# Nanobody variants against a Spo0E family phosphatase

The target was an aspartyl-phosphate phosphatase Spo0E family protein from Cyanophyceae.

Target sequence: MMRICEIVQQTLKTGYLSIESENQLRLLLQTTKYQLEDLKAFMQLQQSAMTGAVIQESRELRHCVKH

Starting nanobody, numbered sequentially along its chain: QVQLVESGGALVQPGGSLRLSCAASGFTFSEAFMSWYRQAPGKEREWVAAIDLRGGMISYEDSVKGRFTISRDDARNTVYLQMNSLKPEDTAVYYCARALFEGPILEFYWGQGTQVTVSS

Predicted complex (target, then binder):
């Protein structure tokens, strides 16, 4: 299983957080004892999403739902 | 309804101290990732400090390390930011933030902010 910091670095390289990666992060943040570098990486990823450098697949699909 | 209400911001002199509070409701606080951000005029909002579930892990942005302390009181559903040795560059609106585990993981829920001004 990938660590939080590894998922973050992969996502920063592509600029895209897939639903699969998002679900792995959700699980890891709630169930495992992670290290300081993992916390810093997650906060960096969140900051990159705020600036638009990272796009979340789950957010994009929410925008595409129509009648 | 998720609510985050920051308080404690004030005008202080350089070298002074302040304690910010963030009262939280509408979610299970003990299982929440809590953080402080700040936004100075004309700048992007930036991360300051984070504290994980139950307080086991704490991290700070480098420019505040050693001067600021984040803490949580799960009995009062409150997160704090103790700010010591304040400098003019610490002037900003400070925001309490929470991760949204029930939605897109990188969309944080934000409070309305509290103004900190460090000026002689």
């Amino acid at each position: 299983m990938m660590r939080i910091c590894e998922i973050v670095q992969q996502t920063l390289k592509t600029g895209y957080l897939s639903i699969e990666s998002e679900n792995q992060l959700r699980l890891l943040l709630q169930t495992t004892k992670y290290q300081l570098e993992d916390l810093k990486a997650f906060m960096q990823l969140q900051q990159s999403a705020m600036t638009g450098a990272v796009i979340q697949e789950s957010r994009e699909l929410r925008h595409c739902v129509k009648h | 309804q998720v609510q985050l209400v920051e308080s404690g911001g004030a005008l202080v002199q350089p070298g002074g101290s302040l304690r910010l509070s963030c009262a939280a409701s509408g979610f299970t606080f003990s299982e929440a990732f809590m953080s402080w951000y700040r936004q100075a005029p004309g700048k992007e909002r930036e991360w300051v400090a984070a504290i994980d579930l139950r307080g086991g892990m704490i991290s700070y942005e480098d420019s505040v390390k050693g001067r600021f302390t984040i803490s949580r009181d799960d009995a009062r559903n409150t997160v704090y930011l103790q700010m010591n040795s304040l400098k003019p560059e610490d002037t900003a609106v400070y925001y309490c933030a929470r991760a949204l585990f029930e939605g897109p993981i990188l969309e944080f829920y934000w409070g309305q902010g509290t103004q900190v001004t460090v000026s002689s």

All structures and binding effects described here were inferred by computation, not observed experimentally.

## Trial 1

With p.Ala50Gly, p.Glu102Pro and p.Ile105Trp, the nanobody was predicted to bind more weakly than its parent sequence, the starting design. In the binder's CDR3, Ile105 had rested against target Glu22, Arg26, Leu29 and Phe42, while Glu102 had only grazed Arg26. Ala50 in CDR2 had touched target Met43. The variant could not be placed reliably, so its contacts offered no explanation.

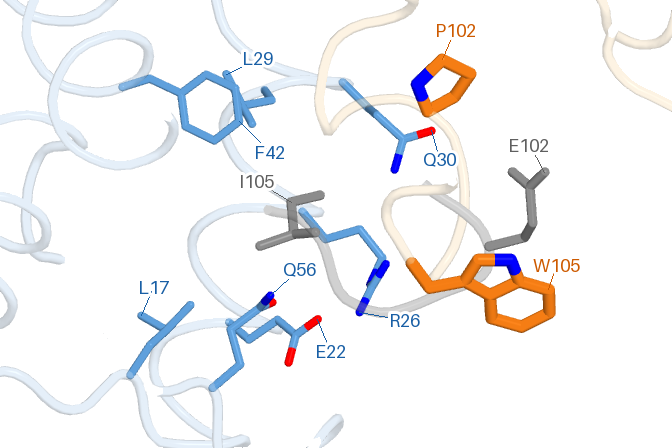
Mutations p.Ile105Trp and p.Glu102Pro overlaid on the parent pose near target Glu22, Arg26 and Phe42, with old side chains gray, new ones orange and target residues blue. In every panel, a dashed line is a polar contact in that particular model; the text follows the consensus of the predictions, so the two can differ.

## Trial 2

The predicted effect of p.Phe33Ile, p.Met57Leu and p.Ile105Ser was positive. Ile33 in CDR1 stayed against target Phe42 but left Leu39, and Leu57 in CDR2 kept methionine's contacts with target Tyr34, Gln35, Leu36 and Leu39. The small, polar Ser105 exchanged isoleucine's contacts for a hydrogen bond to target Arg62. Framework Tyr37 and Arg45 gained hydrogen bonds to target Met43 and Gln47, respectively, suggesting that the binder had settled differently. No single mutation could be credited, and all three entered the parent sequence.

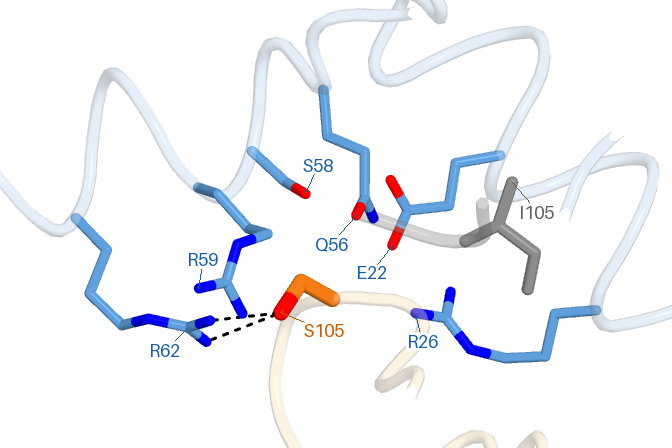
Mutation p.Ile105Ser near target Glu22, Arg26 and Arg62, with the earlier binder overlaid on the new pose.

## Trial 3

Together, p.Gly55Asp, p.Pro104Asp and p.Ser105Arg were predicted to be neutral and were not retained. Asp55 scarcely reached target Lys33, and Asp104 lost proline's contact with target Arg62. Arg105 lay against target Ser58 and Arg62, but its positive charge sat near Arg59 and Arg62. Gains and losses may have cancelled.

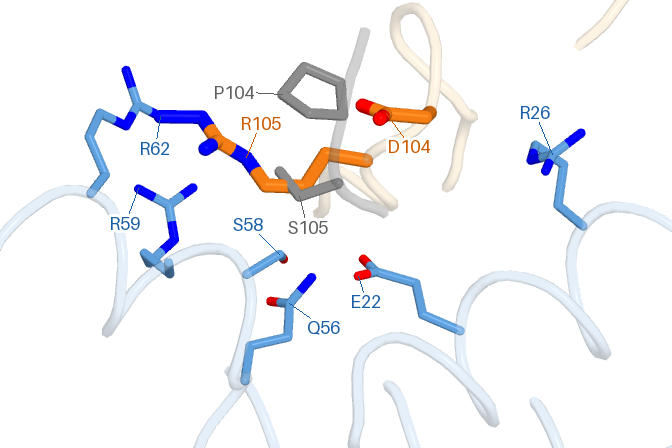
Mutations p.Ser105Arg and p.Pro104Asp with target Arg26, Ser58, Arg59 and Arg62.

## Trial 4

The combination of p.Leu53Ser, p.Ile58Thr and p.Ala99Ile was predicted to be harmful. The two CDR2 positions had little target contact before or after. In CDR3, Ala99 had touched target Phe42, and the larger Ile99 also reached Met43 and Gln46. Binder Phe108 meanwhile lost target Phe42, so the branched side chain may have crowded out existing packing.

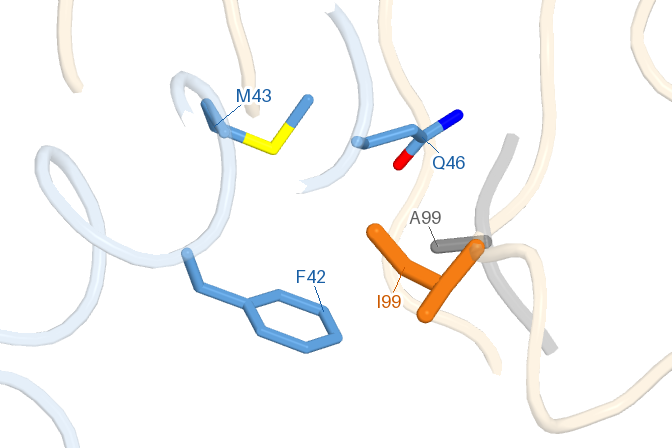
Mutation p.Ala99Ile with target Phe42, Met43 and Gln46.

## Trial 5

A variant carrying p.Ser59Phe and p.Ser105Glu was predicted to bind far more weakly. In CDR2, Ser59 had contacted target Leu36 and Lys40, and phenylalanine added Leu39 and Met43. However, binder Trp47 lost target Lys40, and Tyr37 lost its hydrogen bond to the target's Met43 backbone, perhaps because the ring needed too much room. Despite its complementary charge, Glu105 merely brushed target Arg62, to which serine had been hydrogen-bonded.

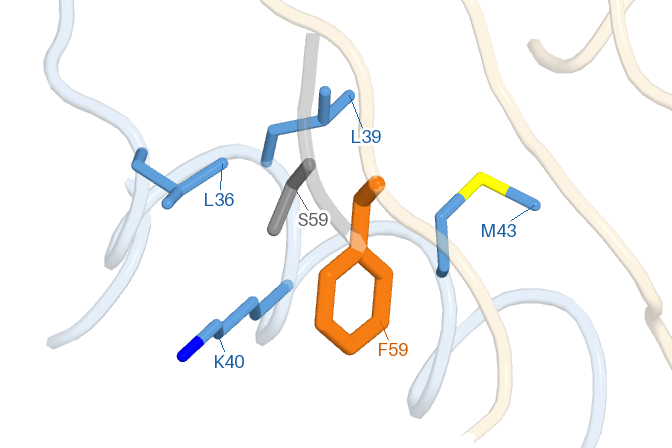
Mutation p.Ser59Phe with target Leu36, Leu39, Lys40 and Met43.

## Trial 6

For p.Ser35Glu, p.Phe101Pro and p.Pro104Asn, the predicted effect was strongly negative. Phe101 in CDR3 had covered Leu25, Arg26 and Leu29 on a target helix, whereas proline hardly reached Arg26. Asn104 also gave up the packing against target Arg62. Glu35 in CDR1 gained a hydrogen bond to target Gln46, but the lost hydrophobic cover plausibly outweighed it.

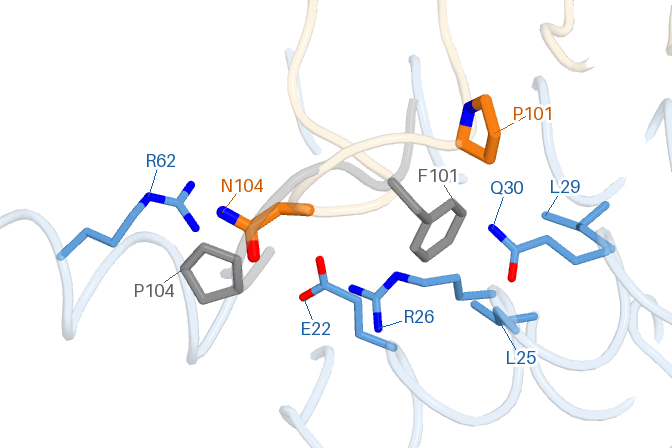
Mutations p.Phe101Pro and p.Pro104Asn with target Leu25, Arg26, Leu29 and Arg62.

## Trial 7

The CDR3 mutations p.Arg98Pro, p.Ser105Pro and p.Glu107Asp were predicted to be harmless, though without benefit, and the parent sequence stood. Pro98 lost a backbone hydrogen bond to target Gln46, and Pro105 lost serine's bond to target Arg62, suggesting that neither bond was essential. Asp107, shorter but still acidic, preserved the salt bridge with Arg62.

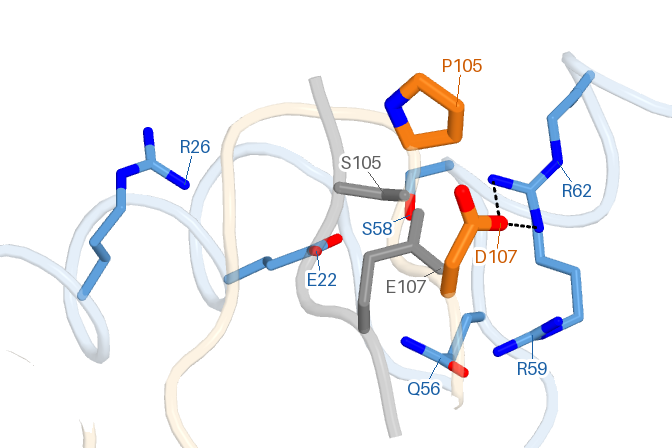
Mutations p.Ser105Pro and p.Glu107Asp with target Ser58, Arg59 and Arg62.

## Trial 8

Weaker binding was predicted for p.Leu53Ile with p.Leu106Arg. Leu106 in CDR3 had nestled against target Glu22 and Phe42, its backbone hydrogen-bonded to Glu22 and Gln56. Arginine replaced these contacts with a salt bridge to Glu22 and brought its charge close to target Arg26, so the site appeared to prefer a hydrophobic residue. Binder position 53 lost only a marginal contact with target Leu29.

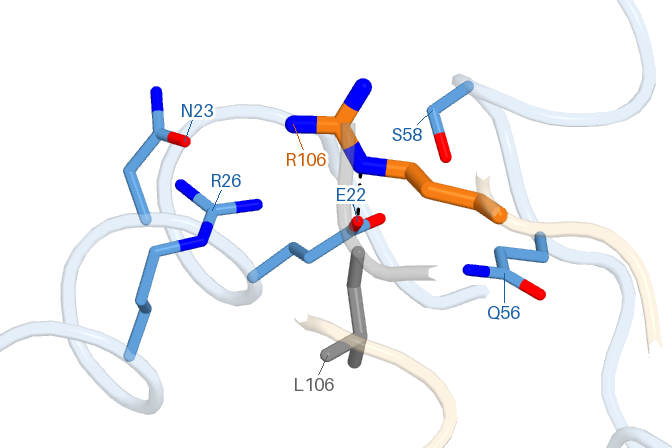
Mutation p.Leu106Arg near target Glu22, Arg26 and Gln56, with the earlier binder overlaid on the new pose.

## Trial 9

Introducing p.Ile33Trp, p.Ala50Tyr and p.Ser105Tyr had a negative predicted effect. Trp33 kept target Phe42, reached Leu29 and hydrogen-bonded to Tyr34. Tyr50 touched target Leu39 and Met43 as alanine had, and Tyr105 traded serine's hydrogen bond for packing against target Ser58 and Arg62. Binder Leu57 lost target Gln35 and Leu36, hinting that the added bulk displaced CDR2.

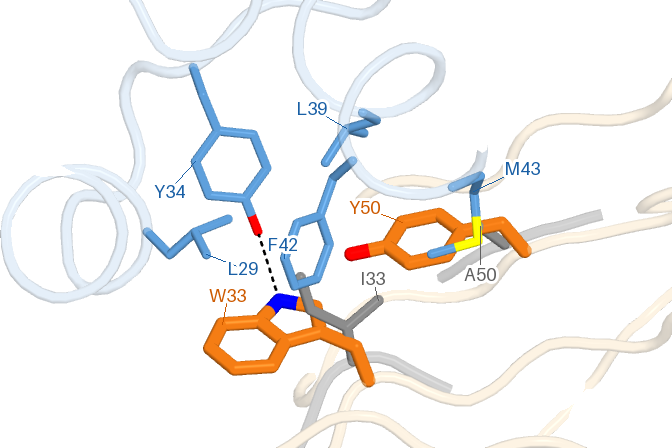
Mutations p.Ile33Trp and p.Ala50Tyr with target Leu29, Tyr34, Leu39, Phe42 and Met43.

## Trial 10

Mutations p.Ser59Gln, p.Pro104Asp and p.Phe108Ile were predicted to be very harmful together. Phe108 in CDR3 had spanned target Phe42, Gln46 and Ala49 along one helix face, and isoleucine retained only Gln46. Gln59 kept serine's partners, but neighboring binder residues lost target Leu39 and Lys40. These packing losses may have outweighed the new salt bridge from Asp104 to target Arg62 and its backbone hydrogen bond to target Arg26.

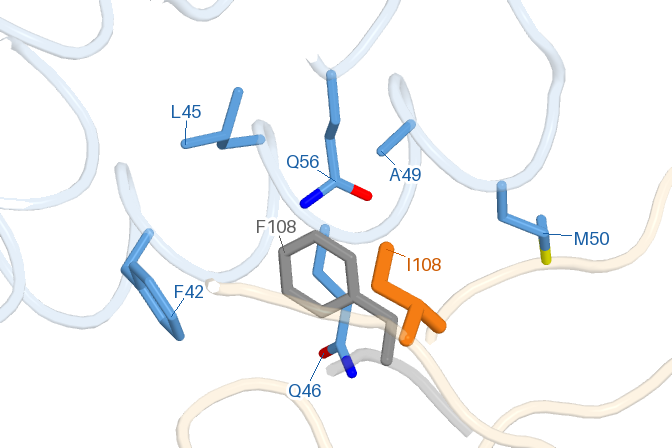
Mutation p.Phe108Ile with target Phe42, Gln46 and Ala49.

## Trial 11

After p.Arg98Met, p.Phe101Tyr and p.Phe108Val, the nanobody was predicted to bind more weakly. Met98 lost the backbone hydrogen bond to target Gln46. Tyr101 gained one to target Arg26, but its packing narrowed to Leu29. Val108 touched target Gln46 and Met50 while leaving Phe42 and Ala49, again suggesting that a smaller, branched side chain could not replace this ring.

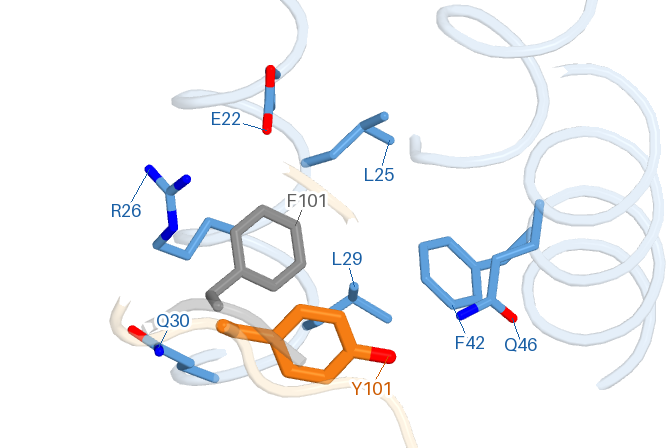
Mutation p.Phe101Tyr with target Leu25, Arg26 and Leu29.

## Trial 12

The pair p.Ala50Tyr and p.Phe101Met had a strongly negative predicted effect. Tyr50 added a hydrogen bond to target Tyr34, but binder Asp52 and Leu57 lost packing along target Tyr34, Gln35 and Leu36. Met101 gained target Gln30 and lost Leu25. Crowding in CDR2, removal of the CDR3 ring or both could have been responsible.

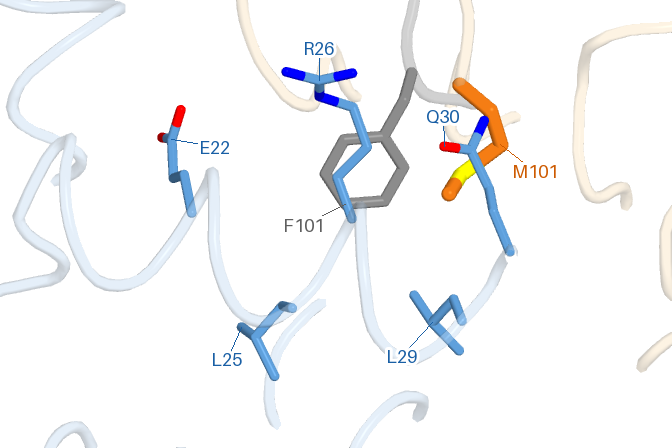
Mutation p.Phe101Met with target Leu25, Arg26, Leu29 and Gln30.

## Trial 13

Combining p.Asp52Glu with p.Glu107Gly was predicted to be harmful. Glu52 in CDR2 maintained aspartate's hydrogen bond and packing with target Tyr34. Gly107, lacking a side chain, lost the salt bridge to target Arg62 and may have loosened CDR3, making it the likelier cause.

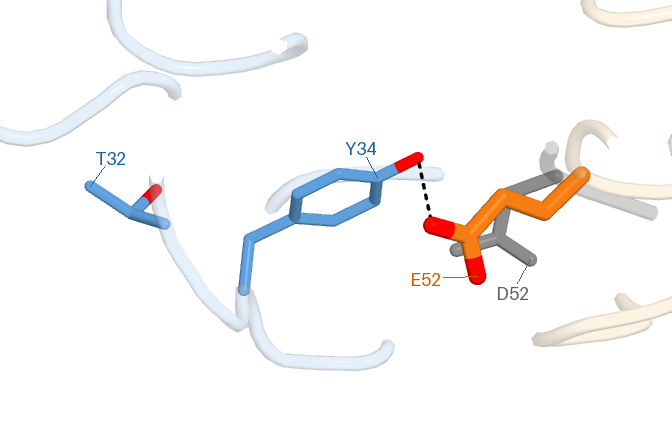
Mutation p.Asp52Glu with target Thr32 and Tyr34.

## Trial 14

Little change in binding was predicted for p.Asp52Glu with p.Arg98Thr, and neither was carried forward. Glu52 again held target Tyr34, while Thr98 lost the backbone hydrogen bond to target Gln46. This apparent tolerance of Glu52 pointed further toward p.Glu107Gly as the liability in trial 13.

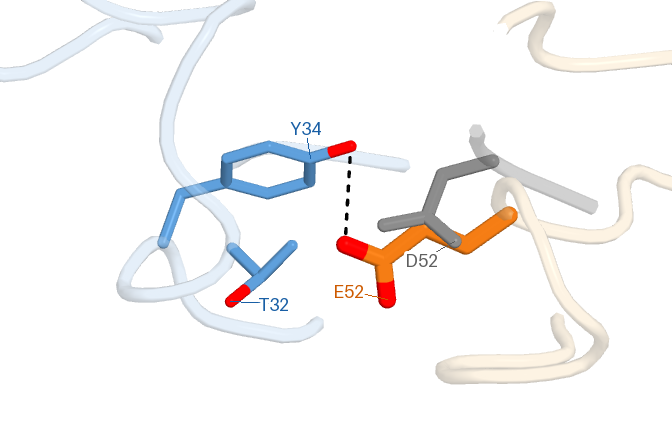
Mutation p.Asp52Glu beside target Thr32 and Tyr34.

## Trial 15

With p.Pro104Asp and p.Ser105Arg, the nanobody was predicted to bind more tightly, and both mutations joined the parent sequence. Asp104 exchanged proline's contact with target Arg62 for a salt bridge to target Arg26. In place of serine's hydrogen bond, Arg105 laid its long side chain against target Ser58 and Arg62, despite the like charge of the latter. Trial 3 had differed only by p.Gly55Asp, which therefore seemed to have cancelled the benefit, although its slight target contact did not explain why.

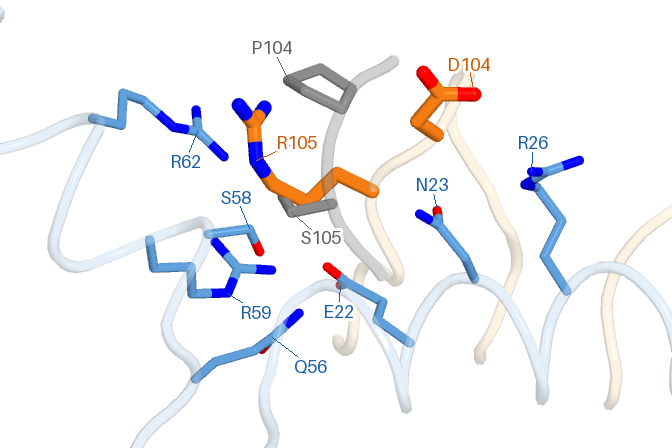
Mutations p.Ser105Arg and p.Pro104Asp with target Arg26, Ser58 and Arg62.

## Trial 16

The predicted effect of p.Asp104Gln and p.Arg105Tyr was neutral, leaving the parent sequence unchanged. Gln104 lost the salt bridge to target Arg26, while Tyr105 kept the packing against target Ser58 and Arg62 without a positive charge. Relief from repulsion may have balanced the lost attraction.

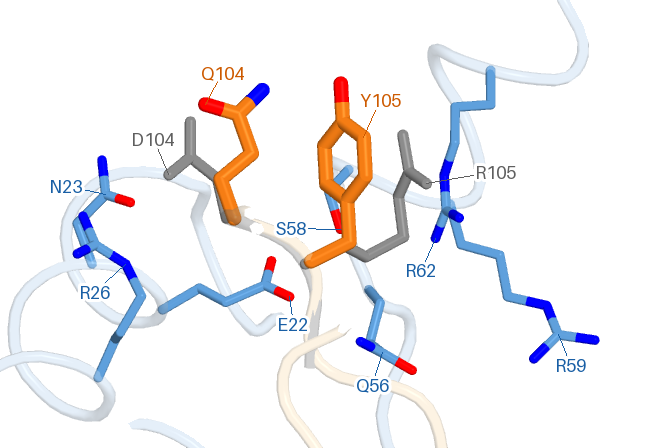
Mutations p.Arg105Tyr and p.Asp104Gln with target Arg26, Ser58 and Arg62.

## Trial 17

Much weaker binding was predicted for p.Ile58Val, p.Ser59Thr and p.Leu106Lys. Val58 remained peripheral, and Thr59 made closer contact with target Leu39 and Lys40. Lys106 surrendered leucine's packing and backbone hydrogen bonds around target Glu22, Phe42 and Gln56, and only skimmed Arg62. As in trial 8, a positive charge seemed poorly suited to this position.

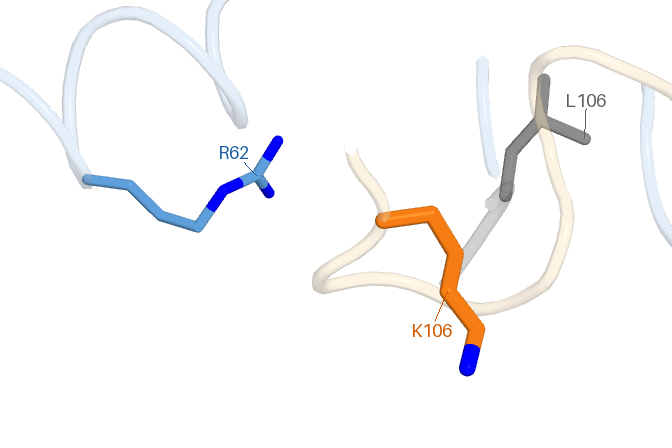
Mutation p.Leu106Lys near target Arg62, with the earlier binder overlaid on the new pose.

## The final design and the target's preferences

The best design overall came from trial 15: QVQLVESGGALVQPGGSLRLSCAASGFTFSEAIMSWYRQAPGKEREWVAAIDLRGGLISYEDSVKGRFTISRDDARNTVYLQMNSLKPEDTAVYYCARALFEGDRLEFYWGQGTQVTVSS

It differed from the start by p.Phe33Ile, p.Met57Leu, p.Pro104Asp and p.Ile105Arg and was predicted to bind far more tightly, with moderate confidence in the modelled interface.

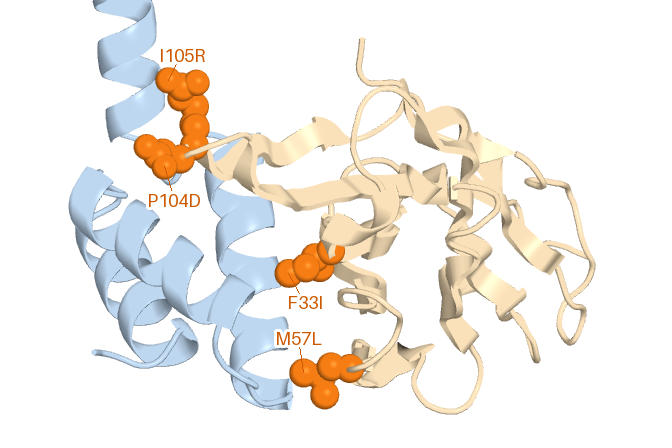
The final complex, with the target pale blue, the binder pale orange and side chains that differ from the start as orange spheres.

The predictions favored a hydrophobic CDR3 core, with Phe101 over target Leu25, Arg26 and Leu29, Leu106 against target Phe42, and Phe108 along the target helix from Phe42 to Met50. Around it, they favored acids at binder positions 104 and 107, finally paired with target Arg26 and Arg59, and arginine at 105, although Gln104 with Tyr105 served about equally well. Aliphatic Ile33 and Leu57, an acid at 52 facing target Tyr34, and framework Tyr37 and Trp47 supported the rest of the interface.

The predictions disfavored variants with a positive charge at binder position 106, replacement of Phe101 or Phe108, glycine at 107, or larger side chains at 50, 59 and 99. Because mutations came in groups, these assignments remained inferences. Across the series, an added hydrogen bond or salt bridge seldom compensated for lost hydrophobic packing.